# Mutating a minibinder against an HTH gntR-type domain-containing protein

The target, an HTH gntR-type domain-containing protein or one domain of it: MKIEFSPNTPIYIQVMEYIKKEIVTGHLLPGDKIPSVRELASELQVNPNTIQRTFQELERDGVVVTRRGMGRYVTNEGEKIMELRKEMAKELLHSFIDGMDNLGFSEEEILTILRSSLEKKREES

The starting design, a 71-residue minibinder: SPLITLDEMKREIKEFFAANKIEFTDEMQRELDELVAEYKAQGKSEVDQDEMDAVYDELFDLTPEEVLLAQ

Modelled complex:
């Protein structure tokens, strides 16, 4: 797997966001083993310390857990995964609303556009 | 999966840290010695790649905070 890294954001953050997305979308399930520091550093062509920083932050968030002598795993605590999903959704919503405010859209206009866009997406499927 | 001895594992780990310019601290040495003792207590004299990677991950957990913050 390859991530095309942006120069505007620290690499460890970009790797962290990728792993979080894999977890909330179900591509990595509760209890799944996370690739080792060496495997991921080799695959992504980044320094092992960058991967370790990534894992440290994911563990700090409670999304990943370490099993001594066995490696790292996605948490089995479903509540932690639900909270992660809500947090990620909140960040997207905040960015969307701020962007719409900057373009001068009113609250009612934002709601109307969003409803219309969602209806269009459902009809296209 | 290829097997290596516990002595080979210890040597390869220190070489990997040196090659990547990662300091191998006294704390890491103590942890490595403990992990090796745990394997010996289980009757293991060799490890596979998955076990070796798990040992690496335990050692990376001991990376000093200031080193990680510099990333």
């Amino acid at each position: 797997m390859k991530i095309e890294f942006s120069p505007n954001t620290p690499i460890y953050i970009q790797v962290m966001e990728y792993i979080k997305k894999e977890i909330v979308t179900g591509h990595l399930l509760p209890g799944d083993k996370i690739p080792s520091v060496r495997e991921l550093a080799s695959e992504l062509q980044v320094n092992p310390n960058t991967i370790q920083r990534t894992f440290q932050e994911l563990e700090r968030d409670g999304v990943v857990v370490t099993r001594r002598g066995m490696g790292r795993y996605v948490t089995n605590e479903g509540e932690k995964i639900m909270e992660l999903r809500k947090e990620m959704a909140k960040e997207l919503l905040h960015s969307f609303i701020d962007g719409m405010d900057n373009l001068g859209f009113s609250e009612e206009e934002i709601l109307t556009i969003l409803r219309s866009s969602l209806e269009k997406k459902r009809e296209e499927s | 999966s290829p097997l290596i001895t516990l002595d080979e594992m210890k040597r390869e780990i220190k070489e990997f840290f040196a090659a990547n310019k990662i300091e191998f601290t006294d704390e890491m040495q103590r942890e490595l010695d403990e992990l090796v003792a745990e394997y010996k207590a289980q009757g293991k004299s060799e490890v596979d790649q998955d076990e070796m990677d798990a040992v690496y991950d335990e050692l990376f957990d001991l990376t000093p905070e200031e080193v990680l913050l510099a990333q």

The site combines helical residues of the target, including Val37, Arg38, Pro48, Gln52 and Gln56, with a stretch of strand and loop from Thr66 to Arg72. Its arginines offer both positive charges for salt bridges and long side chains to lean against. At the start, the binder's helix 1 touches target Arg38 and Pro48, while glutamates on helix 2 face target Arg68. Helix 3 crosses target Val37 and Arg72, and helix 4 reaches target Arg53 and Gln56.

All structures and effects on binding here come from computation, and none has been measured. Each mutant is made from, and compared with, the baseline, meaning the best design so far.

1. There is reason to expect that mutating alanine 54 to glycine and leucine 69 to phenylalanine makes binding weaker. In the baseline, binder Ala54 on helix 3 rests against target Gly69 and Met70, while binder Leu69 only grazes target Arg53. The mutant cannot be placed reliably on the target. Glycine removes a methyl group and tends to loosen helices, a plausible cause, but neither mutation is tested alone.

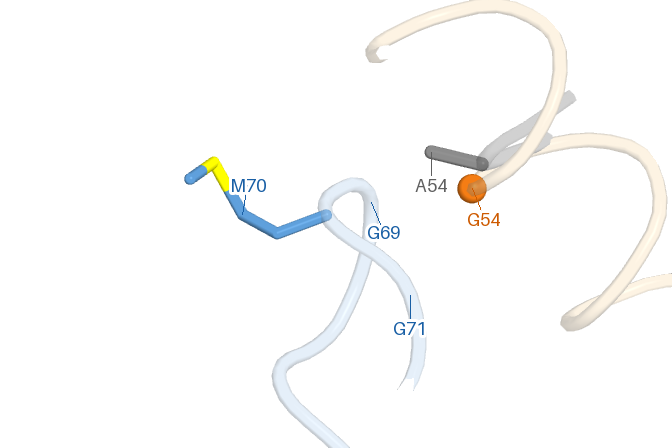
Alanine 54 to glycine beside target Gly69, Met70 and Gly71, with the old side chain gray, the new one orange and target residues blue. The close-ups each come from a single predicted structure, whose polar contacts are dashed; a bond that most other predictions lack is treated as absent in the text.

2. Substituting phenylalanine 16 to tryptophan and glutamate 65 to glutamine enhances predicted affinity. Binder Phe16 lies against target Arg38 and Pro48, whereas the tryptophan makes no consistent contact here. On helix 4, binder Gln65 keeps the hydrogen bond to target Gln56 but gives up the salt bridge to target Arg60. Helix 2 gains contacts, with binder Leu35 and Glu38 settling against target Arg68, while binder Phe60 and Leu68 lose some. The benefit may come from this rearrangement, and both mutations enter the baseline.

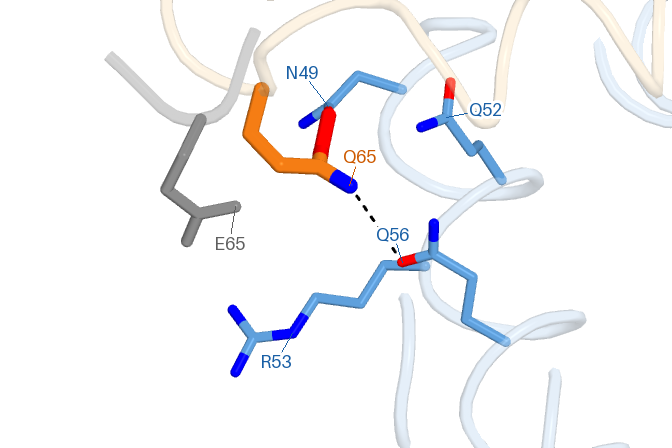
Glutamate 65 to glutamine near target Gln52, Arg53 and Gln56, with the old binder laid onto the new pose.

3. Computationally, the mutant carrying phenylalanine 60 to leucine binds comparably to the baseline. On helix 3, the ring covers target Val37 and Arg38, while the leucine covers target Val37 and Gln52. Binder Trp16 also comes to rest on target Arg38 and Pro48. A smaller hydrophobic side chain seems sufficient here, but the baseline stays as it is.

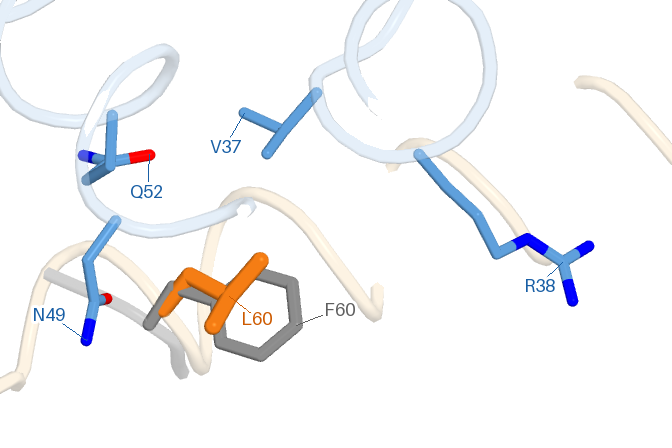
Phenylalanine 60 to leucine among target Val37, Arg38, Asn49 and Gln52.

4. Think of glutamate 38 to arginine with glutamine 65 to aspartate as neutral for predicted binding. Binder residue 38 still leans on target Arg68, but its salt bridge becomes a pairing of like charges. Binder Asp65 loses the hydrogen bond to target Gln56. The contacts do not explain why these losses cost so little, and neither mutation is kept.

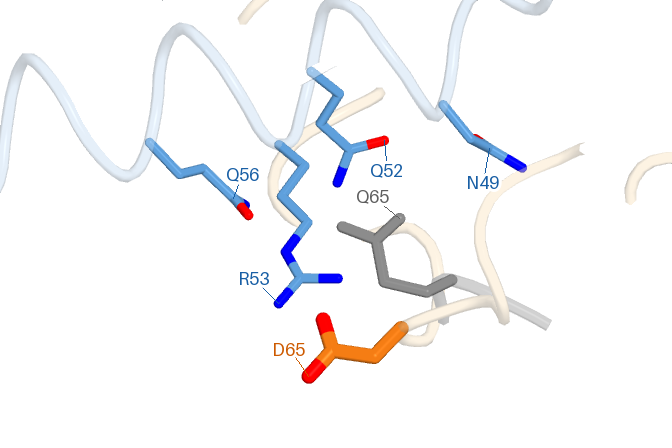
Glutamine 65 to aspartate near target Gln52, Arg53 and Gln56.

5. There is reason to expect that tyrosine 56 to isoleucine makes binding neither stronger nor weaker. The helix 3 tyrosine both touches and hydrogen-bonds to target Arg38. Isoleucine has no hydroxyl and keeps only the nonpolar contact, which suggests that the hydrogen bond is dispensable. The baseline is unchanged.

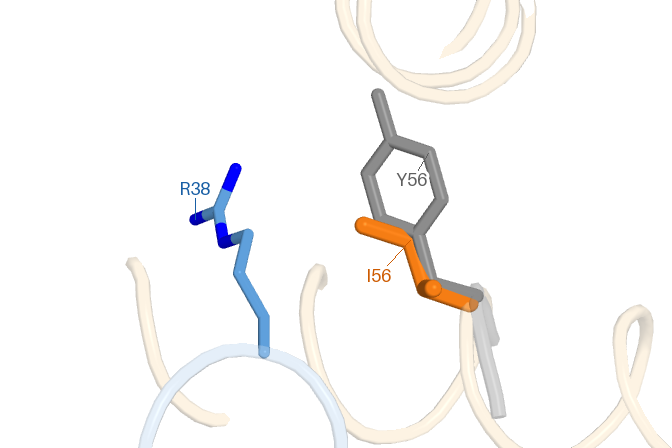
Tyrosine 56 to isoleucine beside target Arg38.

6. Substituting leucine 35 to tyrosine, glutamate 38 to tyrosine, tyrosine 39 to asparagine and phenylalanine 60 to serine reduces predicted affinity. The three helix 2 positions lose their hold on target Arg68 and Gly69. Binder Ser60 touches target Gln52 but no longer covers target Val37, and the binder shifts on the site. Lost packing in either region could be responsible, and the mutant is set aside.

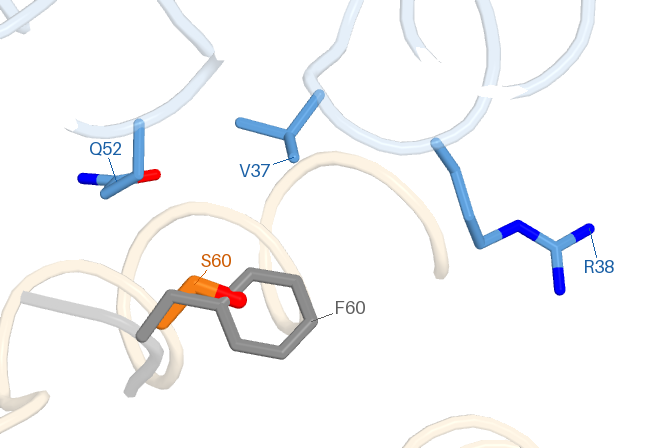
Phenylalanine 60 to serine near target Val37, Arg38 and Gln52.

7. Computationally, the mutant carrying leucine 35 to threonine and glutamate 58 to asparagine binds far less favorably than the baseline. Binder Thr35 hardly reaches target Arg68, which the leucine supports. On helix 3, binder Asn58 keeps the hydrogen bond to the backbone of target Gly69 but loses both packing and a salt bridge with Arg68. Withdrawing packing from this arginine at two positions may explain the drop, though their shares cannot be separated. The baseline stands.

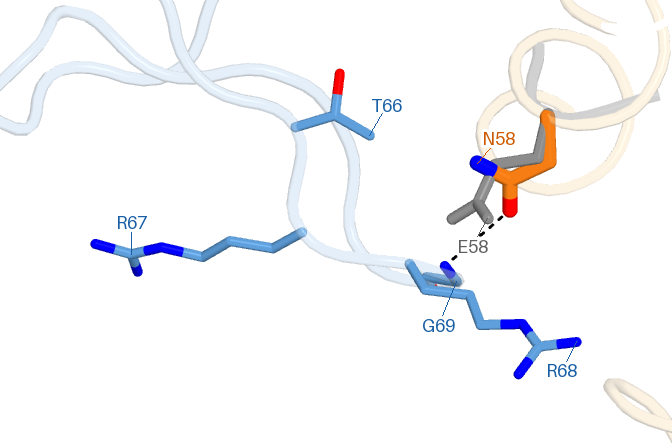
Glutamate 58 to asparagine alongside target Thr66, Arg67, Arg68 and Gly69.

8. Think of glutamate 38 to arginine, alanine 54 to glutamine, glutamate 58 to phenylalanine and phenylalanine 60 to leucine as jointly neutral for modelled binding. The binder shifts, and helix 2 and residue 58 let go of target Arg68. Binder Gln54 still touches target Gly69, and binder Leu60 still touches target Val37. Meanwhile binder Trp16 and Asn20 gain contact with target Pro48, so gains on helix 1 may offset the losses. None of this is carried forward.

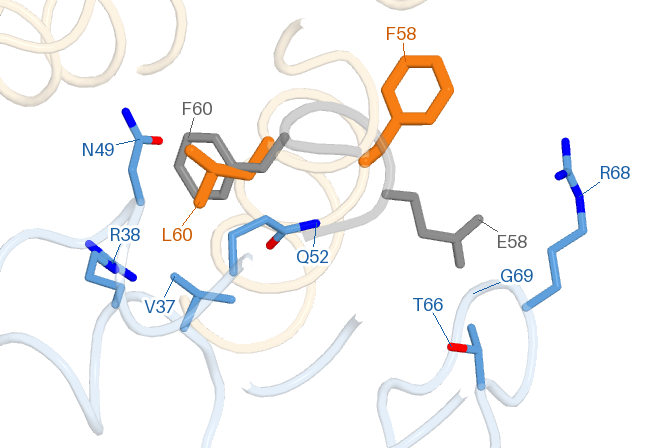
Phenylalanine 60 to leucine and glutamate 58 to phenylalanine, with target Val37, Gln52, Arg68 and Gly69.

9. There is reason to expect that leucine 35 to glutamine, glutamate 51 to glutamine, aspartate 57 to glycine and glutamine 71 to leucine together make binding much weaker. No dependable complex emerges. In the baseline, binder Asp57 on helix 3 sits against target Ser36 and Val37, hydrogen-bonds to the Val37 backbone and forms a salt bridge with target Arg72. Glycine has no side chain for this work. That loss and the removal of binder Leu35 are the likelier causes, since binder Glu51 and Gln71 only brush the target. The baseline is retained.

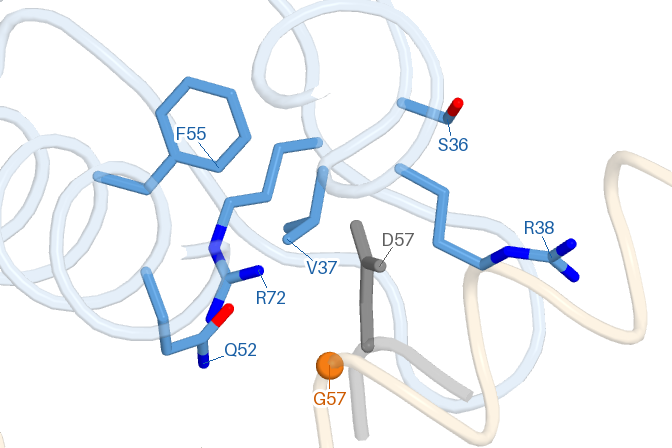
Aspartate 57 to glycine among target Ser36, Val37, Gln52 and Arg72.

10. Substituting leucine 35 to phenylalanine, aspartate 57 to serine, phenylalanine 60 to tyrosine and glutamine 65 to methionine reduces computed affinity. Binder Phe35 still lies against target Arg68. Binder Ser57 trades the salt bridge with target Arg72 for a hydrogen bond and loses the link to the target Val37 backbone. Binder Tyr60 leaves target Val37 for Asn49, and binder Met65 cannot keep the hydrogen bond to target Gln56. A looser hold around Val37 is one reasonable reading, and the mutations are dropped.

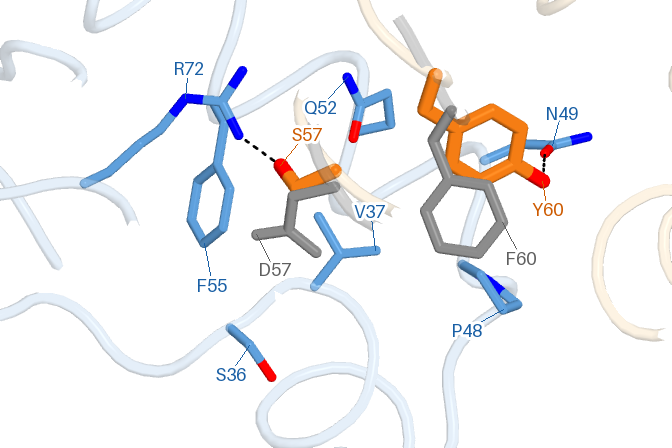
Aspartate 57 to serine and phenylalanine 60 to tyrosine, with target Val37, Asn49, Gln52 and Arg72.

11. Computationally, the mutant carrying glutamate 31 to alanine binds less favorably than the baseline. The helix 2 glutamate forms a salt bridge with target Arg68, which the short, uncharged alanine scarcely touches. Because this mutation comes alone, it gives fairly direct grounds for inferring that the charge pair matters in this pose. Binder Glu31 stays.

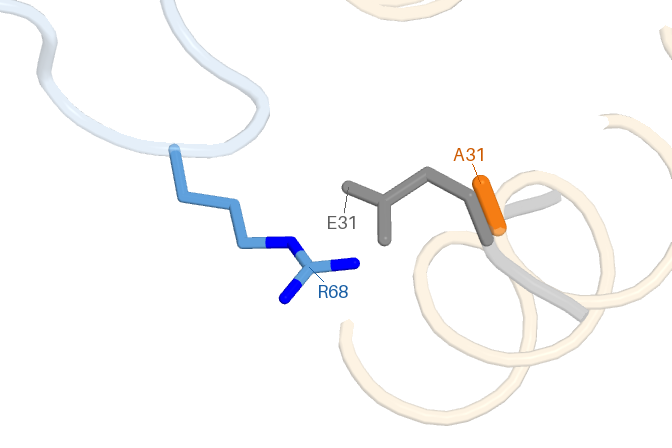
Glutamate 31 to alanine beside target Arg68.

12. Think of glutamate 58 to threonine as a large upgrade to predicted binding. Binder Thr58 keeps the hydrogen bond to the target Gly69 backbone while giving up the glutamate's salt bridge and packing with target Arg68. Elsewhere, binder Trp16 engages target Arg38 and Pro48, binder Ile22 joins it at Pro48, and binder Tyr39 leaves target Gly69. The compact threonine may let the binder seat better across the site. Asparagine keeps the same hydrogen bond in mutant 7, but that mutant also lacks binder Leu35. Thr58 enters the baseline.

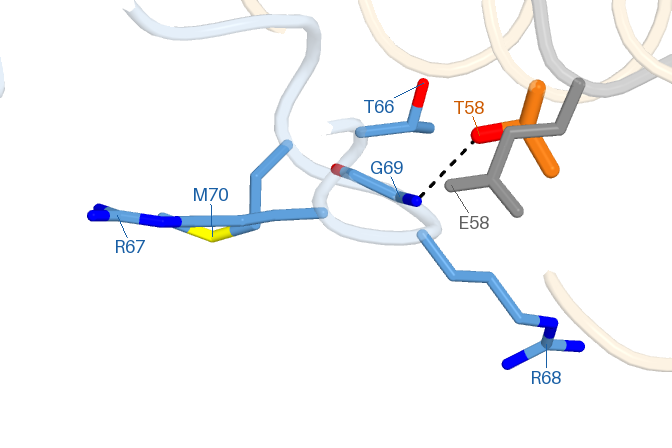
Glutamate 58 to threonine alongside target Thr66, Arg68, Gly69 and Met70.

13. There is reason to expect that aspartate 53 to asparagine, tyrosine 56 to isoleucine, phenylalanine 60 to leucine and aspartate 61 to asparagine together make binding stronger. All lie on helix 3. Binder Asn53 exchanges a salt bridge with target Arg38 for hydrogen bonds to target Ser36 and Arg38, and removes a negative charge near target Glu39. Binder Asn61 likewise gives up a salt bridge with target Arg72 and hydrogen-bonds to target Gln52, Thr66 and Arg72. Binder Ile56 largely withdraws from target Arg38, while binder Leu60 stays against target Val37 and Gln52. Those last two mutations are each neutral on an earlier baseline, which points toward the asparagines without isolating them. All four are carried forward.

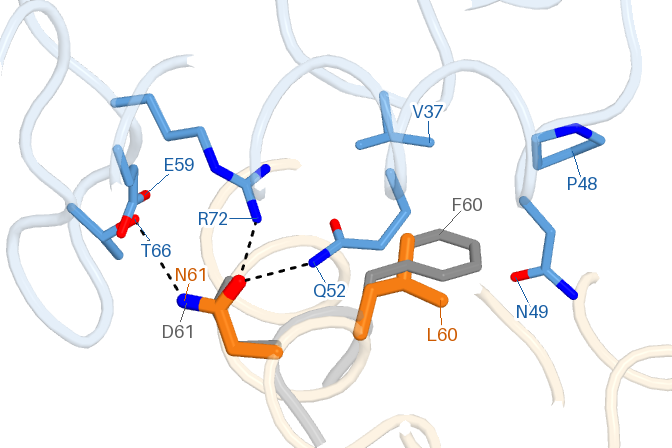
Phenylalanine 60 to leucine and aspartate 61 to asparagine, with target Val37, Gln52, Thr66 and Arg72.

14. Substituting tryptophan 16 to tyrosine, glutamate 38 to aspartate, aspartate 57 to threonine and leucine 60 to lysine sharply reduces predicted affinity. The mutant's position on the target is too uncertain to read new contacts from. Binder Thr57 lacks the charge that pairs with target Arg72, and binder Lys60 brings a charge where leucine meets nonpolar target Val37. Either could be costly, as could the other mutations, which alter the partners of target Pro48 and Arg68. The baseline holds.

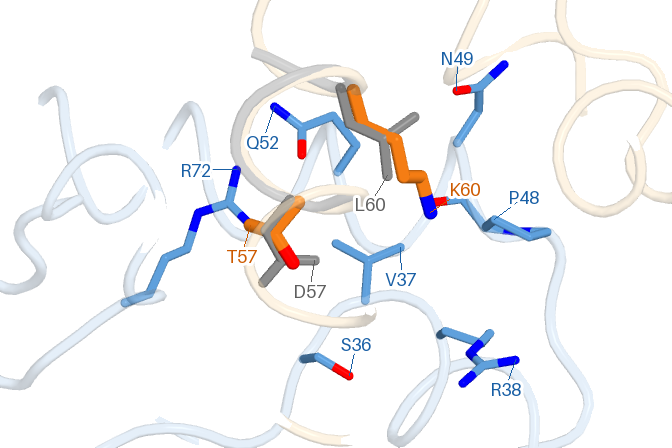
Aspartate 57 to threonine and leucine 60 to lysine near target Val37, Gln52 and Arg72, with the mutant laid onto the earlier design's pose.

15. Computationally, the mutant carrying glutamine 65 to leucine binds about as well as the baseline. Leucine cannot form the glutamine's hydrogen bond to target Gln56 and makes no lasting contact of its own. Binder Asn61 picks up a bond to that same residue, perhaps compensating. The baseline keeps Gln65.

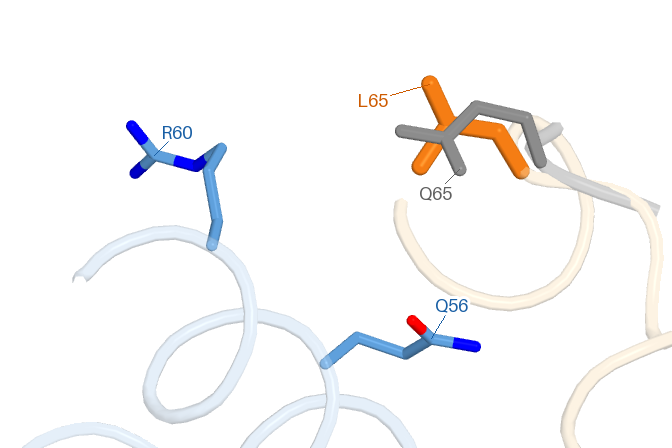
Glutamine 65 to leucine near target Gln56 and Arg60.

16. Think of glutamine 49 to serine with asparagine 53 to aspartate as neutral for expected binding. On helix 3, the shorter binder Ser49 loses a hydrogen bond to target Arg38. Binder Asp53 restores a salt bridge with that arginine, but again puts a negative charge near target Glu39. These effects may roughly cancel, and neither mutation is adopted.

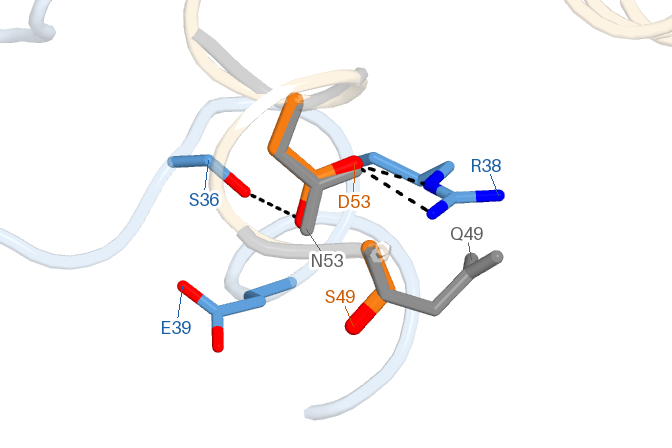
Asparagine 53 to aspartate and glutamine 49 to serine beside target Ser36, Arg38 and Glu39.

17. There is reason to expect that glutamate 34 to serine, alanine 54 to methionine, leucine 68 to isoleucine and leucine 69 to tyrosine together make binding weaker. Binder Ser34 replaces a salt bridge to target Arg68 with a hydrogen bond. On helix 4, binder Leu68 nestles among target Asn49, Gln52, Arg53 and Gln56, but the differently branched isoleucine loses these contacts, and binder Gln71 releases target Thr50. New packing by binder Met54 on target Lys33 and binder Tyr69 on target Arg53 apparently falls short of compensating. The baseline remains.

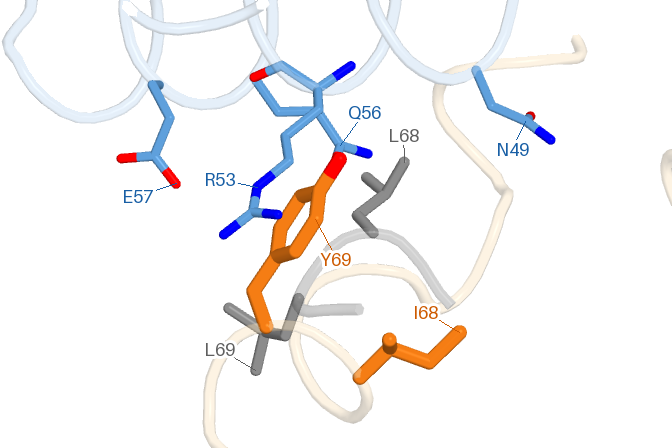
Leucine 68 to isoleucine and leucine 69 to tyrosine near target Asn49, Arg53 and Gln56, with the old binder laid onto the new pose.

18. Substituting tryptophan 16 to glutamine, leucine 35 to glutamate, alanine 54 to tyrosine and leucine 69 to glutamine greatly reduces predicted affinity. No trustworthy bound structure results. Polar side chains replace binder Trp16 and Leu35, which cover target Pro48 and Arg68 respectively, and a bulky ring replaces binder Ala54 beside target Met70. Binder Leu69 has little contact to lose. Lost hydrophobic packing or crowding could be the cause, and the mutant is discarded.

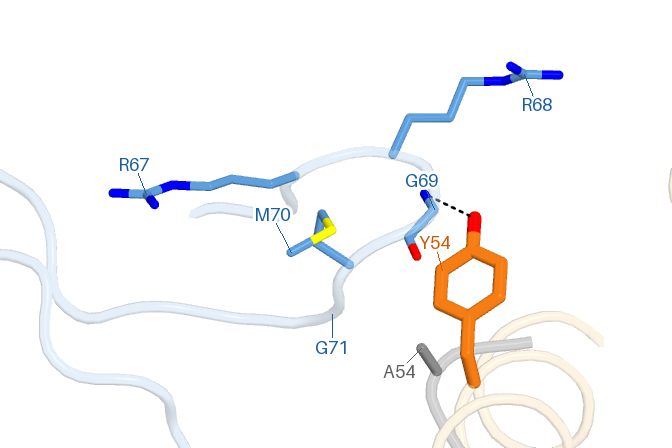
Alanine 54 to tyrosine alongside target Arg68, Gly69, Met70 and Gly71.

The best design overall is mutant 13, which has a confidently modelled interface and is predicted to bind far better than the start. It differs from the start by carrying Trp16, Asn53, Ile56, Thr58, Leu60, Asn61 and Gln65.

Its sequence: SPLITLDEMKREIKEWFAANKIEFTDEMQRELDELVAEYKAQGKSEVDQDEMNAVIDTLLNLTPQEVLLAQ

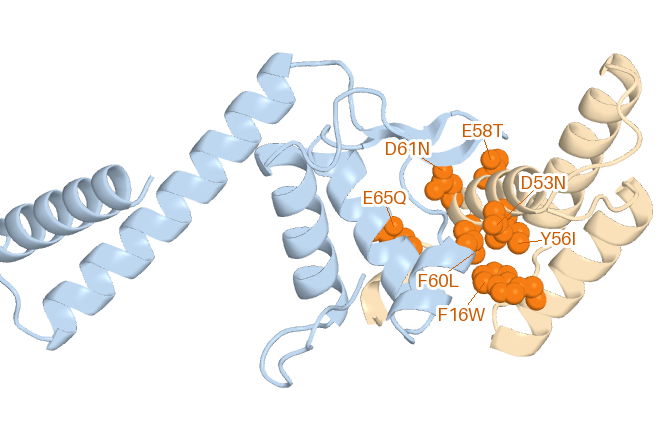
The whole final complex, with the target pale blue, the binder pale orange and the side chains that differ from the start as orange spheres.

Against this target, the predictions favor a helix 3 with compact polar side chains around a hydrophobic contact. The clearest gain is binder Thr58, which hydrogen-bonds to the target Gly69 backbone. Binder Asp57 links the target Val37 backbone to target Arg72, and leucine or phenylalanine at binder position 60 covers Val37. Asparagines at binder positions 53 and 61 suit target Ser36, Arg38, Gln52 and Thr66, although their individual value is uncertain.

Around that helix, the predictions favor meeting target Arg68 with binder Leu35 and the helix 2 glutamates, among which Glu31 has the best support. They also favor an aromatic residue at binder position 16 over target Arg38 and Pro48, and binder Leu68 against the target helix bearing Gln52 and Arg53. Binder positions 38, 56 and 65 appear more forgiving.

The predictions argue against removing the charge of binder Glu31. With less certainty, because these mutations come in groups, they also argue against replacing binder Leu35, Asp57 or Leu68, putting serine, tyrosine or lysine at binder position 60, or putting glycine or tyrosine at binder position 54.